The starting design is an antibody Fv directed at a thioredoxin family protein from Sphingomonas. All structures and binding effects here are computed predictions, not measurements.

Target: MVLLSATSAAGEPPAYPTRTVLLFVAGWCAPCRAELQQLPQITAAARPYRVLVVPVDSGRRVEQMLAGVPAVQRWRPQGEGWTRVQADLLSATAGLPYSVALGADGRPCASSRRGLDPARAADLVSRCEASL

Starting design: VH: QVQLVQSGAEVKKPGASVKVSCKASGYTSLSKSINWVRQAPGQGLEWMGEIILQIDETYYDEKFQGRVTMTRDTSISTAYMELSRLRSDDTAVYYCARFPYIGDIGVDYWGQGTTVTVSS VL: DIQMTQSPSFLSASVGDRVTITCRASQSIHEQLAWYQQKPEKAPKRLIYKASNLESGVPSRFSGSGSGTEFTLTISSLQPEDFATYYCQQTATSPLTFGQGTKLEIK

The predicted pose of the binder on its target:
């Protein structure tokens, strides 16, 4: 289980990363490749939110997709952490592409079923900030 | 156990709109998406779109973009699909369904279907 | 969008026969493929998920295989209750498209 945030408090950590866009990807997801080709521009457009890429499958295809993704942007919850991500976040959709914005409380505030590009990433963050 | 119950049959004139409801029972049904699938008489299944109930996010097949609206009312655990500017070839049975999410072994659930007949 | 093509569209067979229905995807979907059975006037029922996994309660005469772009549904010994239309569905990326269906009639 990956616990996040340089702001780890003395109490309980947030359930999920705060002010973060999670970008779910899979080796079998062609639109996800298009998203990752624009990852630097998507990341810039999502500020002040950070962008984390989350593989939903395993194997050589998804690892090849992730090879160009900076290590600091790869998020791979394991064990019970992955089970929670599946139940809480991934279960909201029947397919990819899928991205979700997590607000200041680490909870979902906006999502996109369309593949991200810089404009859609900025819109996703804007919708999250407005929904609070 | 998740159960999806749809509204009753509808008869409409061309140019009208129809709104089909899909009521989910079970506590966790509101955290999942609802998919809408239609089937014209004697024809195959046609995926129309998806609504993510937790965040009210939608995705429509391009064939229906501009004519379909999917909404939900979480207070009564109900999803809606509205199709406007009806034509005779919109005559079909409309299903709501909950498909398993990606990478999960979950079971699909289907409503009983709602027959919409569009005739002059 | 991923196009799903089933063959045959129409199949007539006898009780006891082994039948095979095929489904081809326009691009690789790995194993993200489901098979459905639909009887007249009924909602579809999922038989197979992730290409080869049998749903609980589905008779063992049903099996699925394939990956990438080519998939098959096999009924090893056809029974009278297997008269239905069968659909494949890609479950990889939206839109979650279906094949056009295979109507199976029992002679």
């Amino acid at each position: 289980m990956v616990l996040l945030s340089a702001t780890s408090a003395a109490g309980e950590p947030p359930a999920y990363p705060t002010r973060t866009v999670l970008l779910f990807v899979a080796g079998w997801c062609a639109p996800c490749r298009a998203e990752l080709q624009q990852l630097p521009q998507i990341t810039a457009a999502a500020r002040p939110y950070r962008v984390l890429v989350v593989p939903v499958d395993s194997g050589r295809r998804v690892e090849q997709m992730l090879a160009g993704v900076p290590a600091v942007q790869r998020w791979r919850p394991q064990g019970e952490g992955w089970t929670r991500v599946q139940a809480d976040l991934l279960s909201a959709t029947a397919g990819l592409p899928y991205s979700v914005a997590l607000g200041a409380d680490g909870r979902p505030c906006a999502s996109s079923r369309r593949g991200l590009d810089p404009a859609r990433a900025a819109d996703l963050v804007s919708r999250c900030e407005a929904s609070l | 156990q998740v159960q999806l119950v749809q509204s009753g049959a509808e008869v409409k004139k061309p140019g009208a709109s129809v709104k089909v409801s899909c009521k989910a029972s079970g506590y966790t049904s509101l955290s999942k998406s609802i998919n809408w699938v239609r089937q014209a008489p004697g024809q195959g299944l046609e995926w129309m779109g998806e609504i993510i109930l937790q965040i009210d996010e939608t995705y429509y097949d391009e064939k229906f973009q501009g004519r379909v609206t999917m909404t939900r009312d979480t207070s009564i655990s109900t999803a809606y699909m509205e199709l406007s500017r009806l034509r005779s070839d919109d005559t079909a049975v409309y299903y709501c369904a909950r498909f398993p999410y990606i990478g999960d072994i979950g079971v699909d659930y289907w409503g009983q279907g709602t027959t919409v007949t569009v005739s002059s | 969008d991923i196009q799903m093509t089933q063959s045959p569209s129409f199949l007539s067979a006898s009780v006891g026969d082994r039948v095979t229905i095929t489904c081809r995807a326009s691009q690789s979907i790995h194993e993200q493929l489901a098979w459905y059975q639909q009887k007249p006037e009924k909602a579809p029922k999922r038989l197979i998920y992730k290409a080869s996994n049998l749903e609980s309660g589905v008779p063992s005469r049903f099996s699925g295989s394939g990956s990438g772009t080519e998939f098959t549904l096999t009924i090893s010994s056809l029974q009278p209750e297997d008269f239905a239309t069968y659909y494949c569905q890609q479950t990889a990326t939206s839109p979650l498209t279906f094949g056009q269906g295979t109507k199976l009639e029992i002679k």

Numbering is sequential along each chain. Binder residues carry VH or VL, and unprefixed residues belong to the target.

In CDR-H2, VH E50 and VH E57 form salt bridges with R113 and R127, respectively. From CDR-H3, VH I102 reaches a hydrophobic patch that includes W28, V56 and L90. VL H30, VL Q32 and VL A92 gather around W28. This design is the first baseline.

## Variant 1

Does VH G103Y with VL S28T/L96F undermine what the baseline already does well?

Prediction: Yes, severely. The baseline stays.

In the baseline, VH G103 in CDR-H3 grazes Q86, VL L96 in CDR-L3 rests on A94, and VL S28 in CDR-L1 has no lasting contact. The variant cannot be placed reliably on the target. Either new ring might crowd the interface, but the mutations' effects cannot be separated.

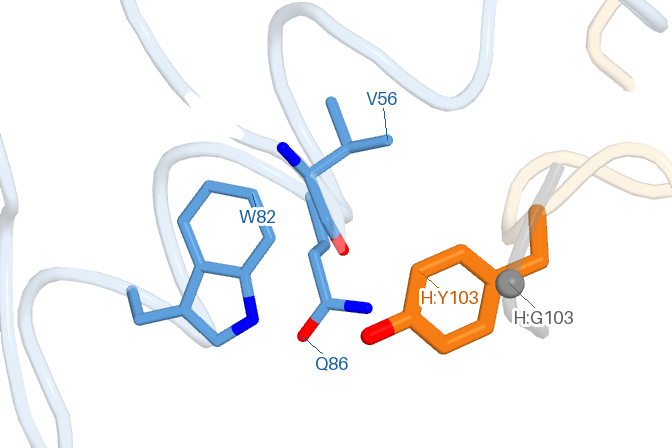
VH G103Y is laid onto the baseline pose near V56, W82 and Q86, with the old residue gray, the new one orange and target residues blue. Throughout, dashed lines are the polar contacts of just the one model drawn; some don't hold up in repeat predictions, and the text doesn't count them.

## Variant 2

Is VH Y101F worth making?

Prediction: Probably, yes. A gain in binding is expected, and this becomes the baseline.

The CDR-H3 tyrosine lies against Q86, L90 and S91, whereas phenylalanine meets T93 and A94. Without a hydroxyl that needs water or a hydrogen-bond partner, the ring may settle more easily against the target.

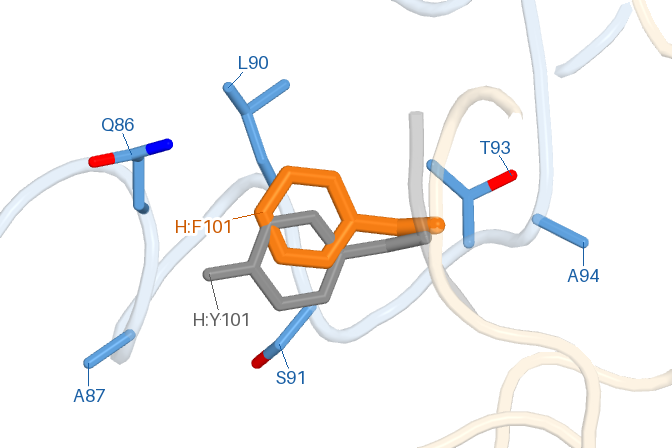
VH Y101F is shown with Q86, L90, S91, T93 and A94.

## Variant 3

Imagine the baseline with VH K32V/E57R and VL S94T. How would its affinity compare?

Prediction: Much lower, so none is kept.

In the baseline, VH K32 in CDR-H1 skims S91 and A92, VH E57 pairs with R127, and VL S94 in CDR-L3 hydrogen-bonds to target L96 and R113. No dependable pose emerges for the variant. Reversing the charge opposite R127 is a plausible cause, though the other mutations may contribute.

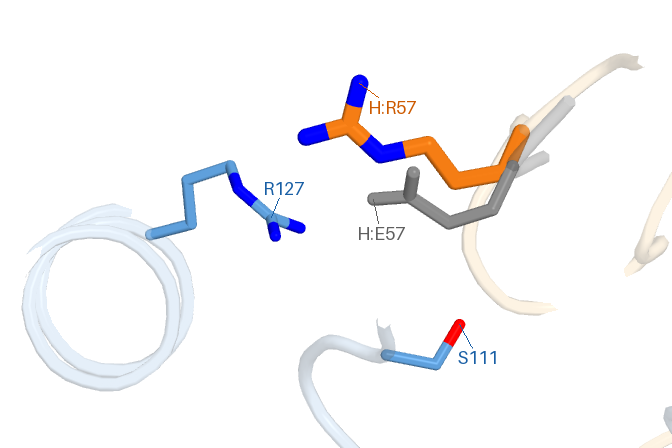
VH E57R appears beside S111 and R127.

## Variant 4

What is the effect of VH I102W on binding?

Prediction: Strongly negative. Isoleucine stays.

This CDR-H3 isoleucine fits against W28, V56 and L90. With tryptophan, the binder's placement becomes uncertain. Both side chains are hydrophobic, so the likely problem is fitting a broad, rigid indole into the space.

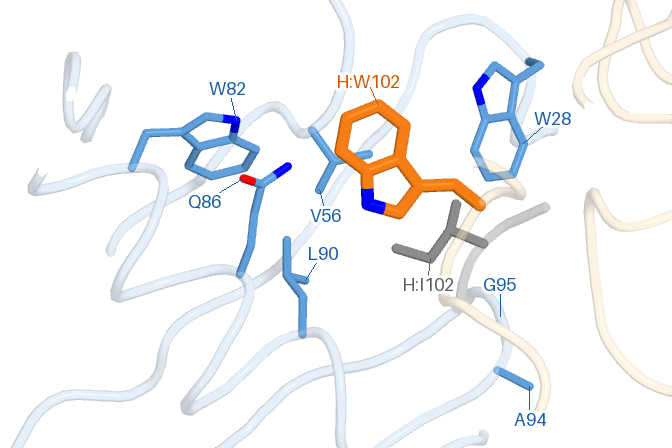
VH I102W is drawn among W28, V56, W82 and L90.

## Variant 5

How does VL A92K affect affinity?

Prediction: Affinity decreases sharply, and the mutation is dropped.

The small CDR-L3 alanine sits against W28, while the lysine variant has no trustworthy pose. A long, charged side chain probably lacks room or access to water where a methyl group fits.

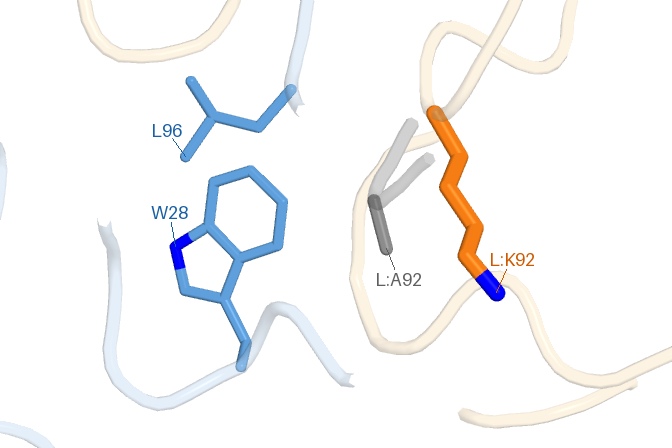
VL A92K is shown near target W28 and L96.

## Variant 6

Does the VH I55F variant bind more tightly than the baseline?

Prediction: Yes, far more tightly. It becomes the baseline.

Isoleucine at this CDR-H2 position touches P108 and A110. Phenylalanine also covers C109 and S111, suggesting that a flat ring suits this target strand. Nearby, VH E57 gains hydrogen bonds to S111, and VH Y59 bonds to the R113 backbone. These gains apparently outweigh some packing lost by VH I52 and VL T93.

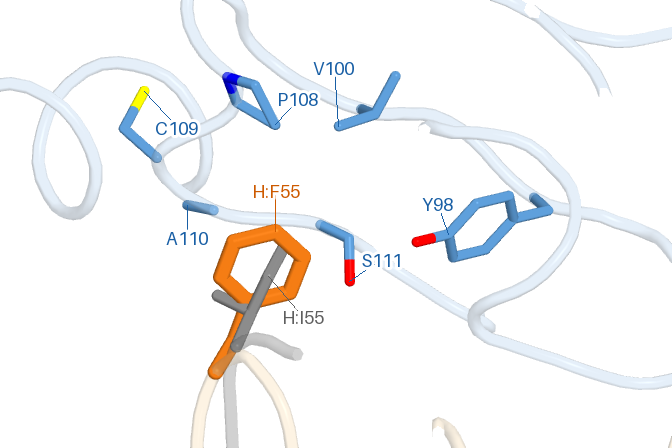
VH I55F appears with Y98, P108, C109, A110 and S111.

## Variant 7

Does VH S29F/K32Y/G103N undermine the baseline's binding?

Prediction: No, it builds on it, and all three carry forward.

In CDR-H1, VH Y32 leans on S91, where lysine meets both S91 and A92. Neighbouring VH S31 gains hydrogen bonds to both through its backbone, and VH I52 picks up T93. VH positions 29 and 103 make no consistent contact before or after, though they may shape their loops. No single mutation can take the credit.

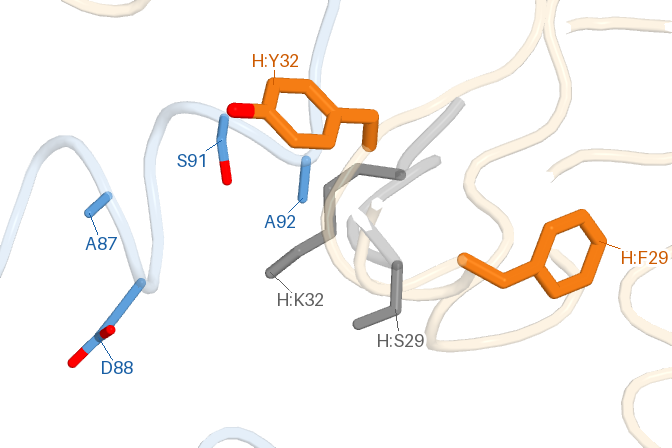
VH K32Y and VH S29F are shown with A87, D88, S91 and A92.

## Variant 8

Is VH E57R worth making on its own?

Prediction: Probably not; binding is expected to fall. Glutamate stays.

The CDR-H2 glutamate hydrogen-bonds to S111 and forms a salt bridge with R127. Arginine still touches R127, but gives up those bonds and brings like charges together. VH Y59 also loses its bond to R113. New contacts elsewhere do not appear to compensate.

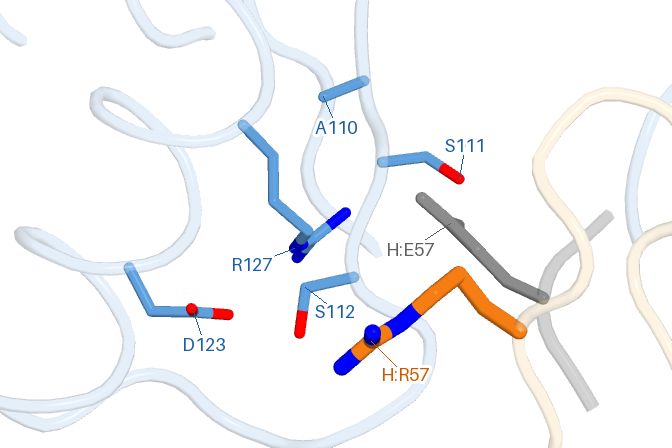
VH E57R is drawn with S111, S112, D123 and R127.

## Variant 9

Suppose only VH S31D/F55R and VL L96F change. How would affinity compare?

Prediction: Far lower than that of the baseline, which stands.

VH D31 keeps the CDR-H1 backbone bonds to S91 and A92. VH R55 hydrogen-bonds to Y98 and S111 but leaves P108. VL F96 presses on A94, G95 and R113, where leucine only brushes A94. Losing the VH ring or crowding in the VL ring could each be costly, so extra contacts need not mean a better fit.

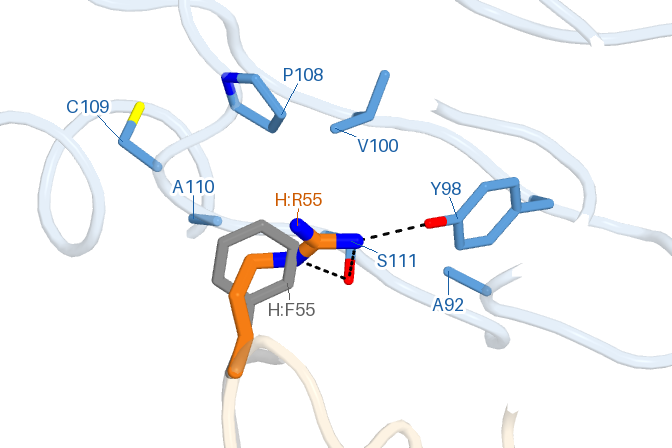
VH F55R appears with Y98, P108, C109, A110 and S111.

## Variant 10

What is the effect of VH F99H on binding?

Prediction: Negative. Phenylalanine stays.

Either residue at this CDR-H3 position only grazes A94, and the variant even gains contacts elsewhere, so contacts do not explain the loss. The more polar histidine may support the loop less well.

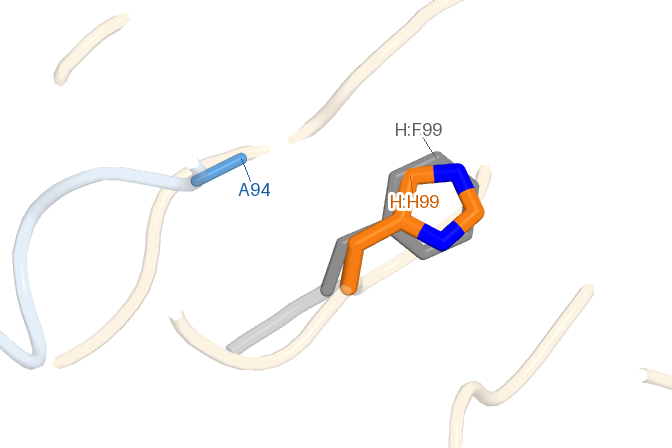
VH F99H is shown near A94.

## Variant 11

What does VH I52T do to affinity?

Prediction: Affinity decreases greatly, and the baseline holds.

The CDR-H2 isoleucine nestles against T93 and R113. Threonine, shorter and more polar, makes only glancing contact with A92, Y98, S111 and R113. VH S33 loses its backbone bond to A92, and VH E57 shifts toward S112 and R113. Nonpolar bulk here probably helps keep the surrounding hydrogen bonds aligned.

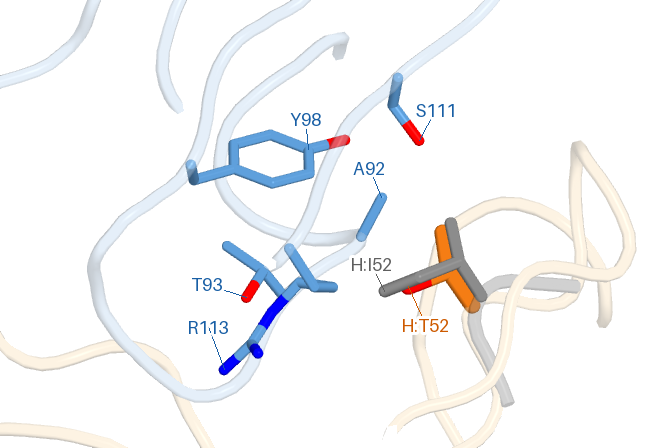
VH I52T is drawn among A92, T93, Y98, S111 and R113.

## Variant 12

Does the VH V107R variant bind more tightly than the baseline?

Prediction: Yes, more tightly. It becomes the baseline.

Neither side chain at this CDR-H3 position holds a contact with the target. Elsewhere, VH E50 gains a hydrogen bond to T93, VH I102 gains a backbone bond to A94, and VH F101 trades A94 for V56. The effect may be indirect, but the same gains appear in variants 8 and 10, so they cannot explain it alone.

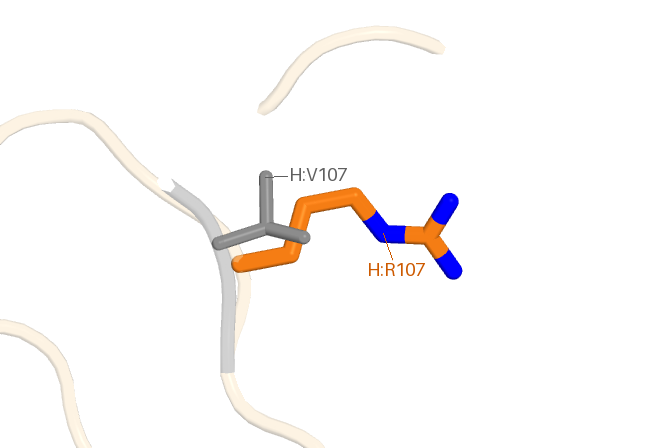
VH V107R is shown with no target residue close enough to draw.

## Variant 13

Does VH Y32D/F55Y/F101L undermine what the baseline does well?

Prediction: Yes, by a wide margin. None is kept.

VH D32 loses the tyrosine's firm contact with S91, while VH Y55 keeps the ring's contacts from P108 to S111. VH L101 meets S91 instead of the patch around V56 and L90. Hydrogen bonds to the A92 and A94 backbones also disappear. Losing rings in CDR-H1 and CDR-H3 may be responsible, but the added CDR-H2 hydroxyl cannot be cleared.

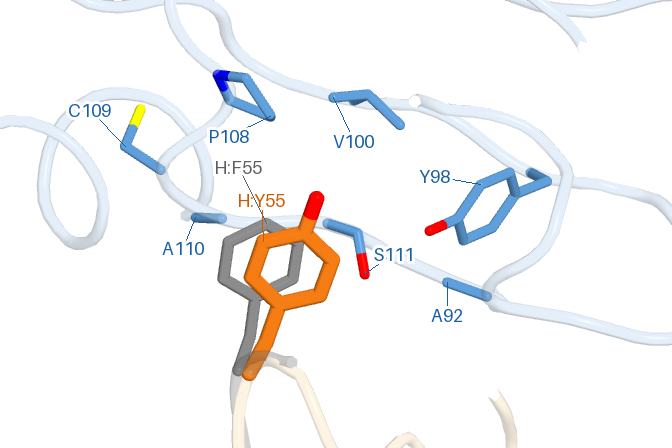
VH F55Y appears with Y98, P108, C109, A110 and S111.

## Variant 14

Is VH F101L worthwhile by itself?

Prediction: Probably not; weaker binding is expected. Phenylalanine stays.

The CDR-H3 ring spans V56, L90, T93, G95 and target L96, whereas leucine reaches only S91. VH I102 also loses its backbone bond to A94. Hydrophobicity alone seems insufficient without the ring's reach. The drop is smaller than in variant 13, suggesting that at least one other mutation there adds harm.

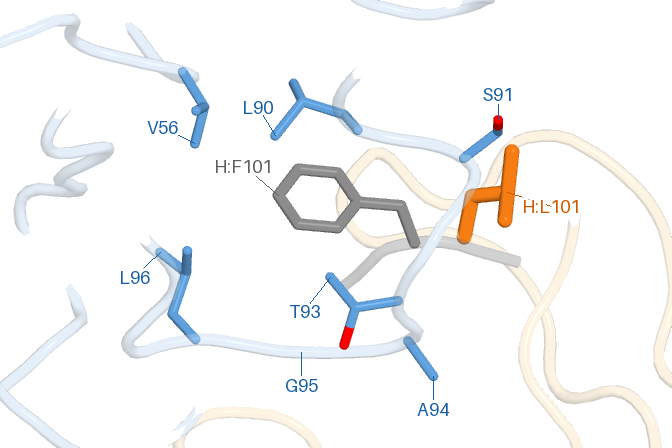
VH F101L is shown with target V56, L90, S91, T93, G95 and L96.

## Variant 15

Imagine changing only VL T93M. How would affinity compare?

Prediction: Roughly unchanged, so the baseline keeps threonine.

The CDR-L3 threonine lightly touches P31 and target L96. Methionine sits more firmly on P31, while VH I52 loses contact with A92. These changes may cancel, or this spot may simply contribute little.

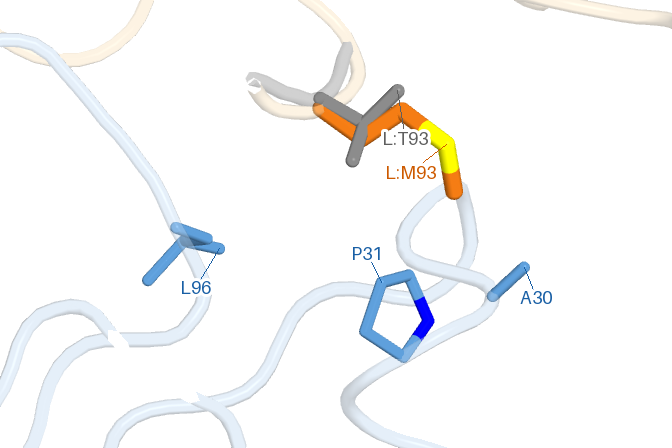
VL T93M is drawn beside target A30, P31 and L96.

## Variant 16

What is the effect of VH Y59D on binding?

Prediction: Negative. Tyrosine stays.

The CDR-H2 tyrosine lies along R113 and R114 and hydrogen-bonds to the R113 backbone. Aspartate still touches R113 but loses both that bond and R114. A complementary charge apparently cannot replace the tyrosine's length and broad face.

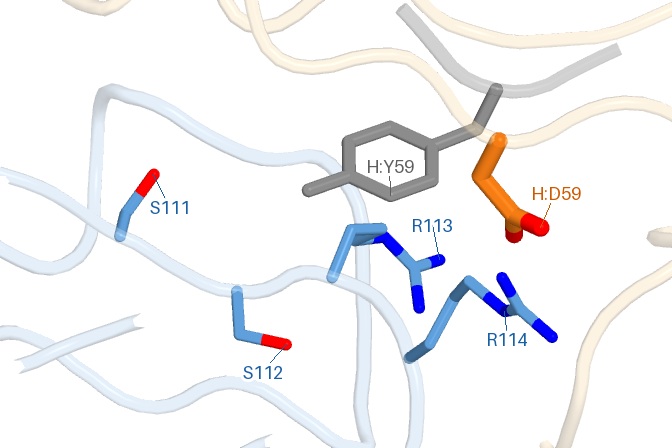
VH Y59D appears with S111, S112, R113 and R114.

## What the target wants

The best design is variant 12, which carries VH S29F/K32Y/I55F/Y101F/G103N/V107R and an unchanged VL. It is predicted to bind far better than the start.

Final design: VH: QVQLVQSGAEVKKPGASVKVSCKASGYTFLSYSINWVRQAPGQGLEWMGEIILQFDETYYDEKFQGRVTMTRDTSISTAYMELSRLRSDDTAVYYCARFPFINDIGRDYWGQGTTVTVSS VL: DIQMTQSPSFLSASVGDRVTITCRASQSIHEQLAWYQQKPEKAPKRLIYKASNLESGVPSRFSGSGSGTEFTLTISSLQPEDFATYYCQQTATSPLTFGQGTKLEIK

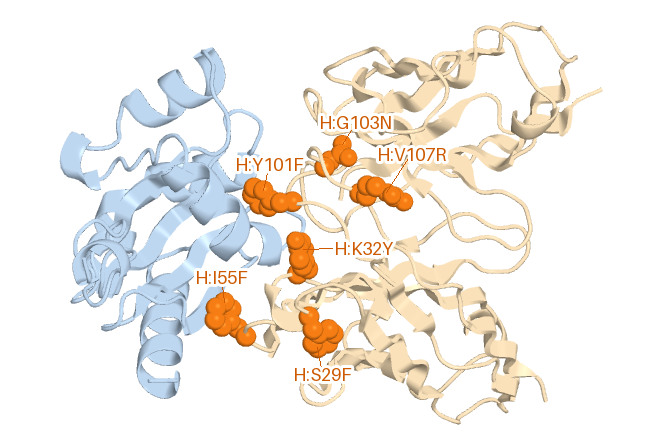
The final complex shows the target in pale blue and the binder in pale orange, with side chains that differ from the start as orange spheres.

The predictions favor nonpolar side chains of particular shapes: phenylalanine at VH 55 along P108 to S111, phenylalanine at VH 101 against V56 and L90, isoleucine at VH 52 and VH 102, and a small alanine at VL 92 beside W28.

Around that packing, they favor glutamate at VH 57 facing R127 and tyrosine at VH 59 along R113 and R114. The modelled interface also includes the VH E50 salt bridge to R113 and CDR-H1 backbone bonds to S91 and A92. Positions with little direct contact matter too, with phenylalanine preferred at VH 99 and arginine at VH 107.

The predictions argue against positive charge facing R127, lysine at VL 92, oversized tryptophan at VH 102, and smaller or more polar replacements at VH 52, 59, 99 and 101.